User: The target is a DUF1858 domain-containing protein from Planctomycetia.

Target sequence: MMCDLDTSIPDWIIEHPETTRVFVDLGLDVHCGGKSLEYVCQHQGLSPPAVLQQLWAAVNQAAAQRTEPGSDN

Starting antibody Fv, numbered sequentially along each chain (H: heavy, L: light): VH: EVQLVQSGAEVKKPGESLKISCKGSGYDFTVRRIGWVRQMPGKGLEWMGYIMPYDSSTRYSEKFKVQVTISADKSISTAYLQWSSLKASDTAMYYCARMLSIHISPKSKVVWGQGTLVTVSS VL: DIVMTQTPLSLSVTPGQPASISCRSSQSVYDEDYGNILHWYLQKPGQSPQLLIYEASNRYSGVPDRFSGSGSGTDFTLKISRVEAEDVGVYYCMQTFDYPLTFGQGTKVEIK

Computed backbone of the complex, before any changes:
Amino acid sequence: MMCDLDTSIPDWIIEHPETTRVFVDLGLDVHCGGKSLEYVCQHQGLSPPAVLQQLWAAVNQAAAQRTEPGSDN
Amino acid sequence: EVQLVQSGAEVKKPGESLKISCKGSGYDFTVRRIGWVRQMPGKGLEWMGYIMPYDSSTRYSEKFKVQVTISADKSISTAYLQWSSLKASDTAMYYCARMLSIHISPKSKVVWGQGTLVTVSS
Amino acid sequence: DIVMTQTPLSLSVTPGQPASISCRSSQSVYDEDYGNILHWYLQKPGQSPQLLIYEASNRYSGVPDRFSGSGSGTDFTLKISRVEAEDVGVYYCMQTFDYPLTFGQGTKVEIK
């Protein structure tokens, strides 16, 4: 499942558990279901694209640590 | 810890230019808005506007839109408030602050700079 | 613009006595997702503003429990149950519901 700015924070964490630390460090409520990441960012004075970039950096770092010859992603 | 540290007090004459600064530390400066607040001597607080350092986008209170420029240099984690030609009526304390936002998360720190006193007199 | 009106503008209080400050907004500051987007700040003499109460009724971290906030929609109240000498300063309500963000005029609290 491809997560984006329209994905809720709980769904981001379900799909990519490694993102939990990013949300906590930014002070975002990790239980705010029913609202998109973009909506929550806007209401907390956070840049949606900057937060998205940090989330994908965490995902990509976790994937690089798991990368093996012949791994499926 | 999260801190906003502002440049020192300024004494200027009418017509001079000025740029004051607000340096952020202890967090990723690029991802959060920084707001500016004016307090004229003996008066209340006035929100002037904000900048989002990530993309340099700004919003101004209409009162201040043509009077000041808000900018940032994210490479040195610093926001700026700038006048091209100061007036005596610009004499005030100026604060930068973060978490001037619709929702204040209990885990997010509300931080104000210490203020920069600007005095403009003949 | 949302106009925030505080009353009184000045208050002299005997130490240990209660104080109450009213804030009225020119339109509702109620958000269906986050509640009442109304905050209270104290500015002590010579200091930056400090947050006391956020979203009408929540005490900010480190704020003593003698401070409380209440109200909804357009009418809000800050109460100090027993005023101490360190509570001297100017109290502001602030809305962040809509741009431009706006403050009340301030209420100066003094010890009598």

Model: All structures and binding effects here are computational predictions, not experimental measurements.

User: Is the antibody a worse binder after H:arginine 32 to tyrosine plus L:tyrosine 34 to lysine?

Model: Yes, it is predicted to bind far worse. In the baseline, H:Arg32 hydrogen-bonds to the backbone of target Leu26 and Gln44, while L:Tyr34 rests against target Tyr39 and His43. The mutant cannot be placed reliably, so neither substitution can be singled out.

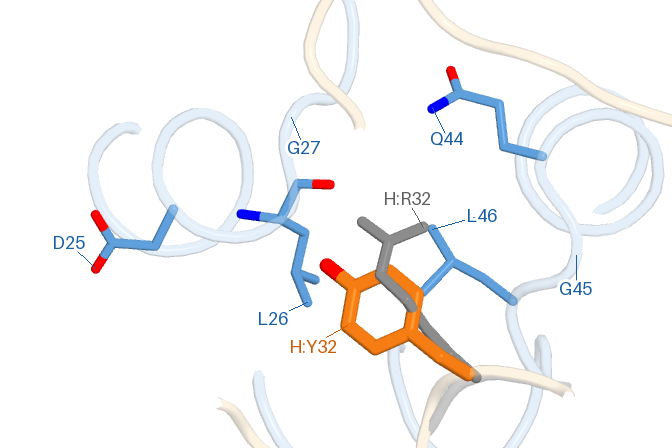
H:arginine 32 to tyrosine, overlaid on the earlier pose near target Leu26, Gln44 and Leu46, with the old side chain gray, the new orange and target residues blue. The close-ups each come from a single predicted structure, whose polar contacts are dashed; the text counts only contacts that most of the models share.

User: True or false: H:aspartate 28 to glutamate plus H:arginine 32 to phenylalanine leaves binding about equal.

Model: False; predicted binding improves, and this becomes the baseline. H:Glu28 touches target Gln54 without aspartate's hydrogen bond. H:Phe32 gives up arginine's hydrogen bonds and lies against target Leu26 and Leu46. A nonpolar ring plausibly suits those leucines, though this pair cannot separate the two effects.

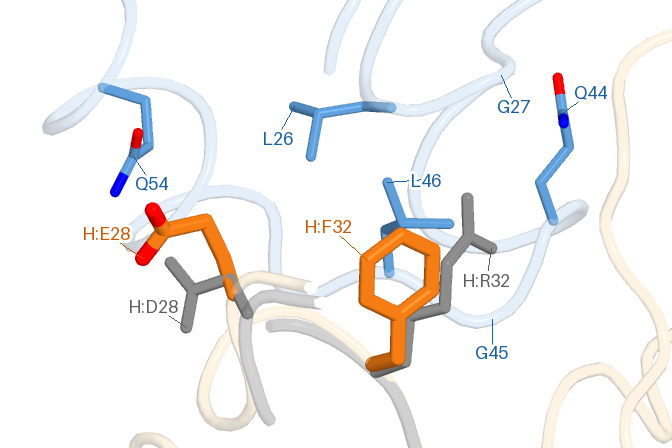
H:aspartate 28 to glutamate and H:arginine 32 to phenylalanine, with target Leu26, Leu46 and Gln54.

User: With H:glutamate 28 to tyrosine and H:arginine 33 to leucine, would it hold on more firmly?

Model: No, far less firmly in the prediction. In the baseline, H:Glu28 meets target Gln54, and H:Arg33 pairs backbone to backbone with target Gly45. No dependable pose emerges for the mutant, leaving the cause unclear.

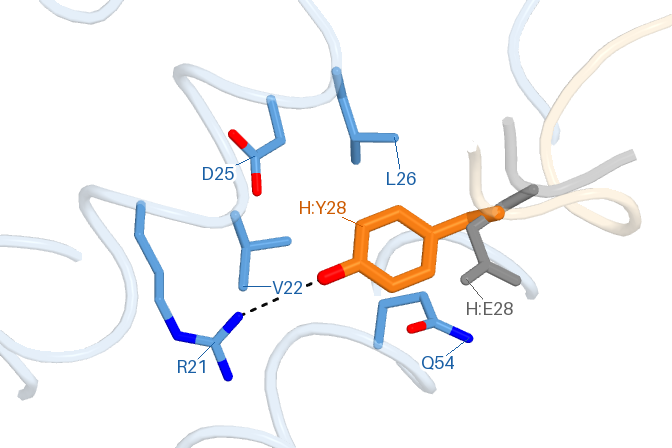
H:glutamate 28 to tyrosine, near target Asp25, Leu26 and Gln54.

User: What's H:serine 57 to glutamate likely to do to binding?

Model: Likely nothing, by the predictions. Neither residue makes lasting contact with the target from this CDR-H2 position, so the added charge has no evident partner. Serine stays.

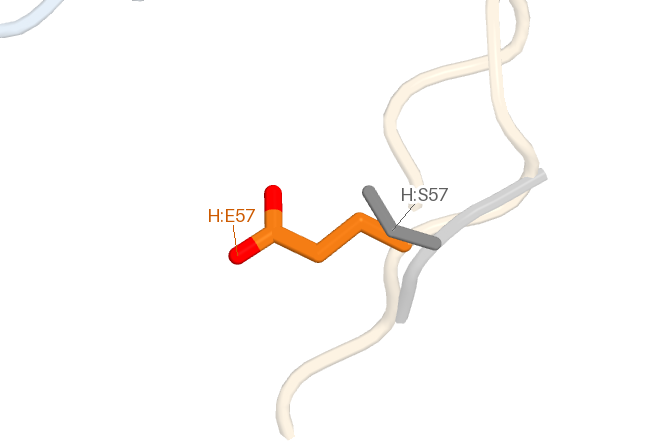
H:serine 57 to glutamate, with no target residue close enough to draw.

User: How does binding shift, if at all, with L:aspartate 31 to asparagine?

Model: Predicted binding hardly shifts. Neither side chain engages the target steadily from this spot in CDR-L1, so the charge seems unimportant. The baseline stands.

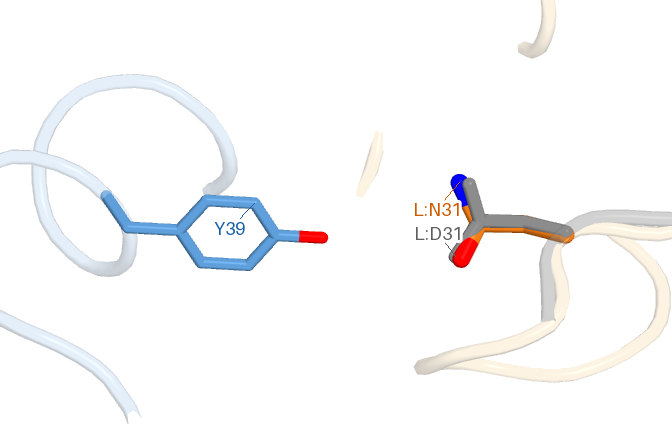
L:aspartate 31 to asparagine, near target Tyr39.

User: Is it a worse binder after H:isoleucine 102 to phenylalanine?

Model: No, it is predicted to bind better, and H:Phe102 joins the baseline. Both residues sit against target His43 and share a main-chain hydrogen bond with it. The unchanged contacts don't explain the gain, though an aromatic ring may fit histidine better than a branched chain does.

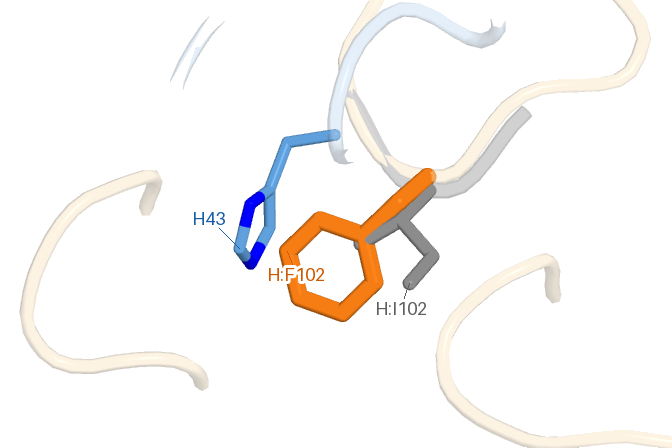
H:isoleucine 102 to phenylalanine, beside target His43.

User: True or false: the L:tyrosine 34 to arginine mutant and the baseline bind about equally.

Model: False; modelled binding is far worse. Arginine forms a salt bridge with target Asp29 but abandons tyrosine's contacts with target Tyr39 and His43. L:Asp33 also loses its hydrogen bond to target Tyr39, while H:Arg33 gains one to the target Gln42 backbone. The new polar contacts apparently cannot replace aromatic packing.

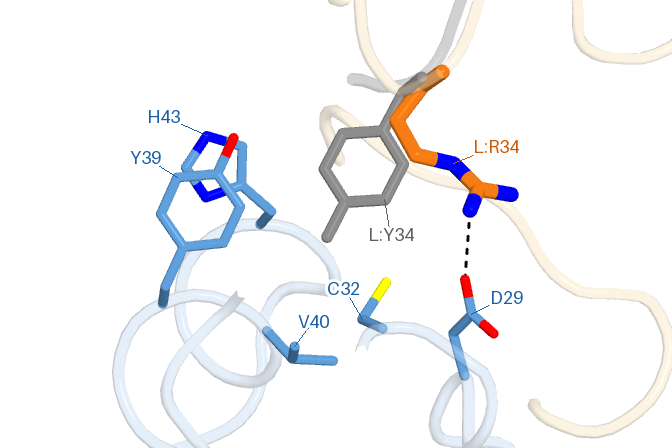
L:tyrosine 34 to arginine, with target Asp29, Tyr39 and His43.

User: Would H:tyrosine 54 to asparagine with L:aspartate 33 to tyrosine give a firmer hold?

Model: No, a weaker one is predicted. H:Asn54 hydrogen-bonds to target Ser47 but no longer reaches target Pro49 or Gln53, and H:Val31 loses touch with target Ala50. L:Tyr33 lies against target Cys32 and Lys35, sacrificing the salt bridge to that lysine and the hydrogen bond to target Tyr39. Either substitution could be responsible.

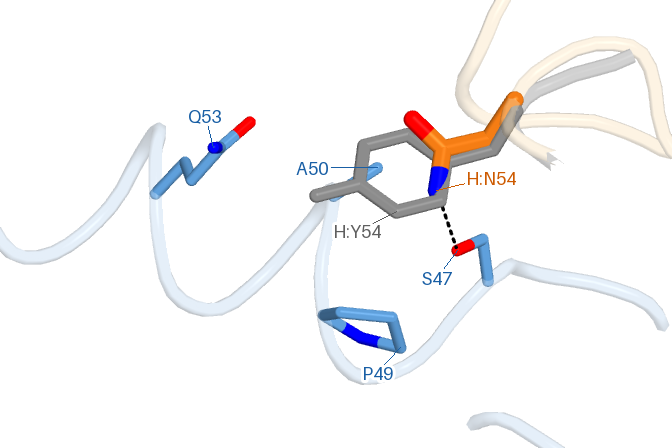
H:tyrosine 54 to asparagine, with target Ser47, Pro49, Ala50 and Gln53.

User: What's H:tyrosine 54 to asparagine likely to do alongside H:serine 101 to histidine?

Model: It is expected to diminish binding greatly. Of tyrosine's broad footprint, H:Asn54 retains only target Ala50. H:His101 keeps serine's hydrogen bond to the target Gln44 backbone and adds contact with target Gly45. Both mutants lacking H:Tyr54 suffer, suggesting that its ring matters, but neither isolates it.

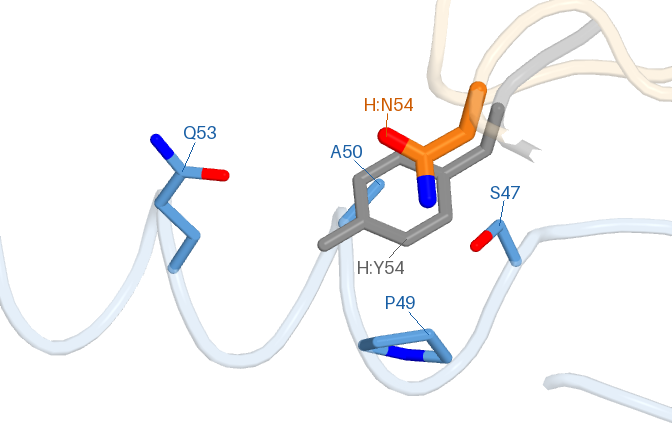
H:tyrosine 54 to asparagine, beside target Ser47, Pro49, Ala50 and Gln53.

User: How does binding shift, if at all, with H:phenylalanine 32 to arginine?

Model: It shifts sharply downward in the prediction. Arginine recovers its hydrogen bonds to the backbone of target Leu26 and Gln44, but the packing against that leucine goes, as does H:Ser101's bond to target Gln44. This lone reversion supports phenylalanine as the source of the earlier paired gain.

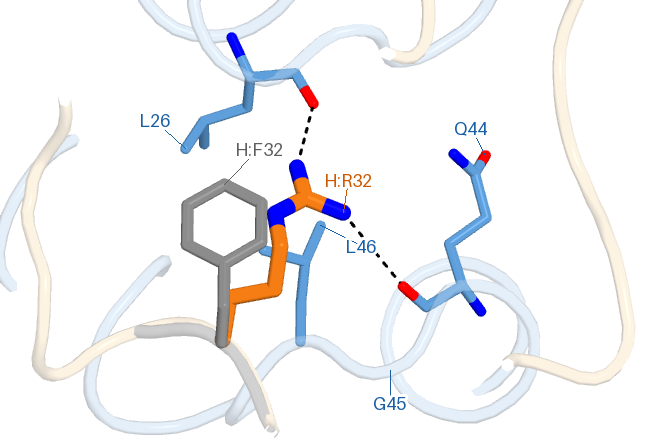
H:phenylalanine 32 to arginine, with target Leu26, Gln44 and Leu46.

User: Is it a worse binder after H:phenylalanine 102 to glycine?

Model: Yes, computed binding is worse. Glycine only grazes target His43 and loses the main-chain hydrogen bond. Its neighbours slip too: H:Ser101 leaves target Gln44, and H:His103 stops packing against target His43. A substantial side chain may help hold CDR-H3 in shape.

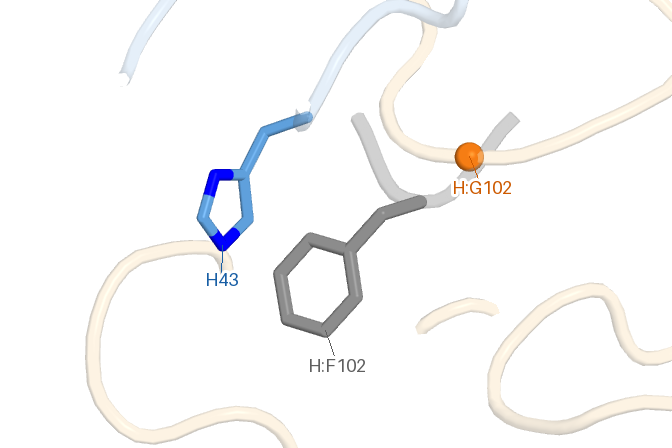
H:phenylalanine 102 to glycine, beside target His43.

User: True or false: H:phenylalanine 32 to histidine plus H:phenylalanine 102 to lysine leaves binding about equal.

Model: False; the mutant is predicted to bind worse. H:His32 still meets target Leu46 but not Leu26, and H:Ser101 loses its bond to target Gln44. H:Lys102 preserves the contacts with target His43. Poorer coverage of the leucines is a plausible cause, though losing the ring at H:102 may contribute.

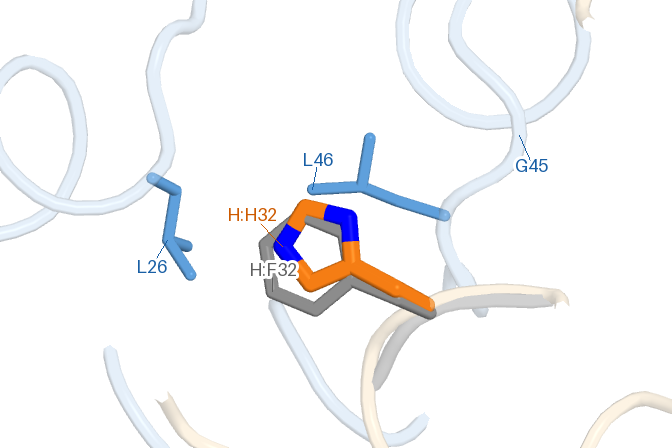
H:phenylalanine 32 to histidine, with target Leu26, Gly45 and Leu46.

User: With H:lysine 107 to glycine, would it hold on more firmly?

Model: Yes, more firmly as modelled, and H:Gly107 enters the baseline. Lysine leans on target Gly27, whereas glycine scarcely reaches it, and H:Ser105 gains a hydrogen bond to target Gln44. Less bulk or more backbone freedom may let the loop settle better.

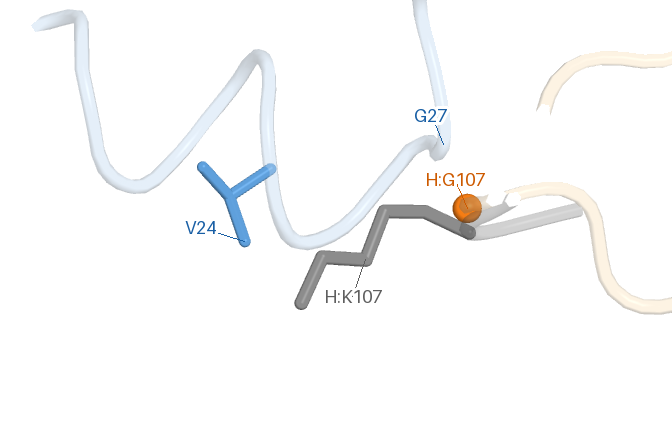
H:lysine 107 to glycine, near target Val24 and Gly27.

User: What's H:serine 105 to arginine likely to do?

Model: Diminish binding, according to the prediction. Serine hydrogen-bonds to target Gln44 and the target Gly27 backbone. Arginine still touches that glutamine but trades both bonds for a salt bridge with target Asp29. A small polar group seems to fit better here.

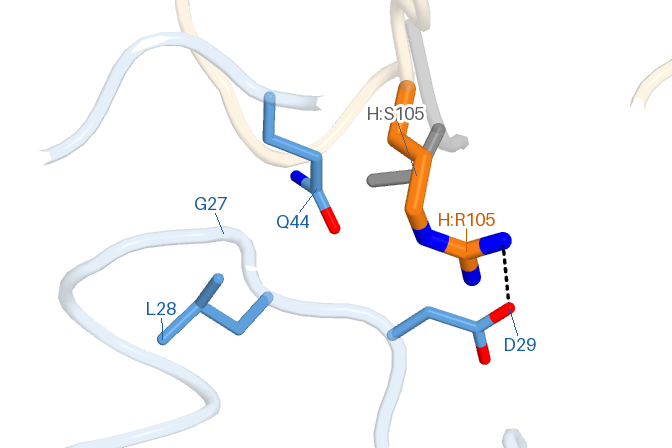
H:serine 105 to arginine, with target Gly27, Asp29 and Gln44.

User: How does binding shift, if at all, with H:arginine 33 to threonine plus H:histidine 103 to isoleucine?

Model: Predicted binding drops steeply. H:Thr33 keeps the backbone pairing with target Gly45 and adds another hydrogen bond there. H:Ile103 touches target Gly27, forfeiting histidine's main-chain bond to target His43 and its packing against target His43 and Gln44. The wider interface rearranges: among other changes, L:Asp31 gains a salt bridge to target Lys35, while H:Tyr54 leaves target Ser47. The lost contacts point toward H:Ile103 without isolating it.

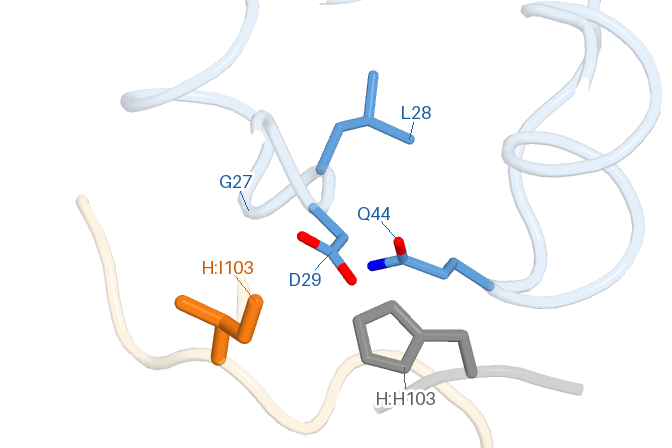
H:histidine 103 to isoleucine, with the old binder overlaid on the new pose near target Gly27 and Gln44.

User: Is it a worse binder after H:arginine 33 to serine?

Model: No, predicted binding is about the same, and arginine stays. Serine keeps the backbone pairing with target Gly45 and replaces packing there with another hydrogen bond. The long side chain appears dispensable, which adds suspicion to H:Ile103 in the previous mutant.

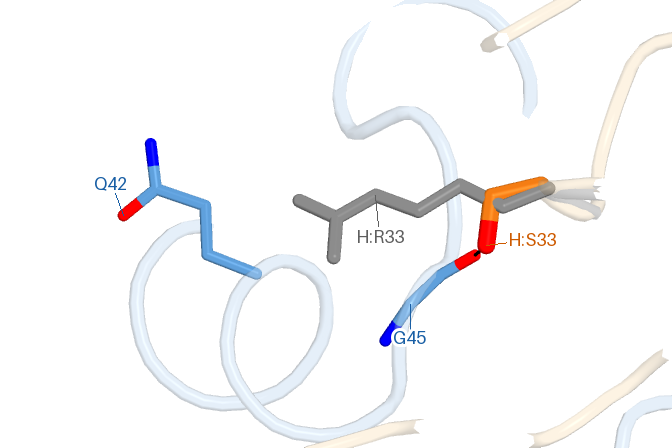
H:arginine 33 to serine, with target Gln42 and Gly45.

User: True or false: the H:phenylalanine 32 to tyrosine mutant and the baseline bind about equally.

Model: True, as computed, so phenylalanine stays. Tyrosine likewise covers target Leu26 and Leu46, and its added hydrogen bond to the Leu26 backbone brings no clear benefit. This suggests L:Lys34 was the liability in the first mutant, although the background differs.

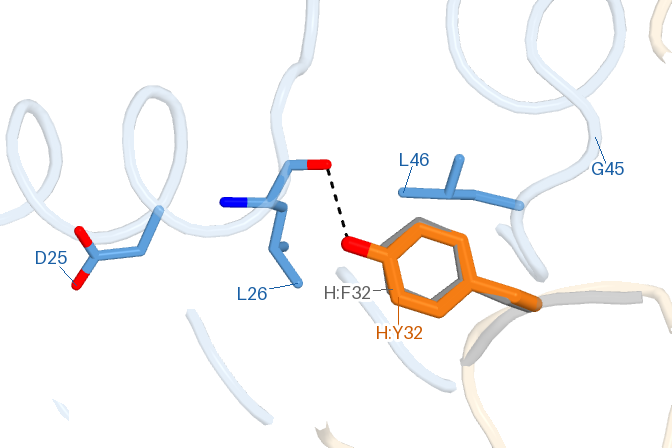
H:phenylalanine 32 to tyrosine, with target Leu26 and Leu46.

User: Which design is best overall, and what does this target want?

Model: The best is the current baseline: VH: EVQLVQSGAEVKKPGESLKISCKGSGYEFTVFRIGWVRQMPGKGLEWMGYIMPYDSSTRYSEKFKVQVTISADKSISTAYLQWSSLKASDTAMYYCARMLSFHISPGSKVVWGQGTLVTVSS VL: DIVMTQTPLSLSVTPGQPASISCRSSQSVYDEDYGNILHWYLQKPGQSPQLLIYEASNRYSGVPDRFSGSGSGTDFTLKISRVEAEDVGVYYCMQTFDYPLTFGQGTKVEIK

It carries H:Glu28, H:Phe32, H:Phe102 and H:Gly107, and is predicted to bind far better than the start, with a confidently modelled interface.

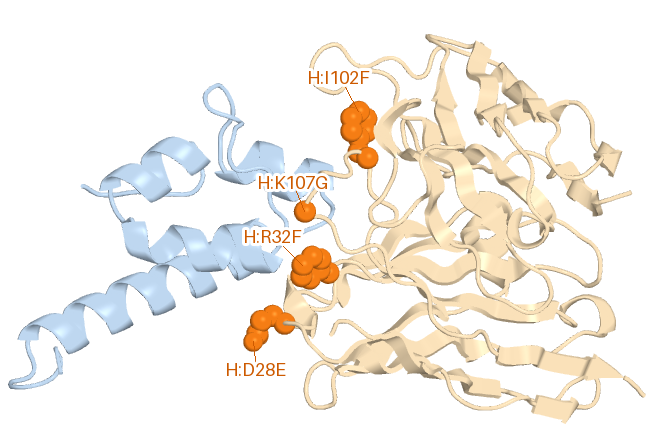
The final complex, with the target pale blue, the binder pale orange and side chains that differ from the start as orange spheres.

The predictions favor aromatic rings around a run of backbone hydrogen bonds. Those bonds join H:Val31 to target Ser47, H:Arg33 to target Gly45, and H:Phe102 and H:His103 to target His43. The favored rings are phenylalanine or tyrosine at H:32 against target Leu26 and Leu46, phenylalanine at H:102 against target His43, and tyrosine at L:34 against target Tyr39 and His43.

They also favor a small hydrogen-bonding serine at H:105 and glycine at H:107. H:Tyr54, H:His103 and L:Asp33 look worth keeping, though that evidence comes from paired substitutions. Serine at H:33, glutamate at H:57 and asparagine at L:31 are tolerated. The predictions argue against arginine at H:32, glycine at H:102, and giving up existing packing or hydrogen bonds for a salt bridge to target Asp29.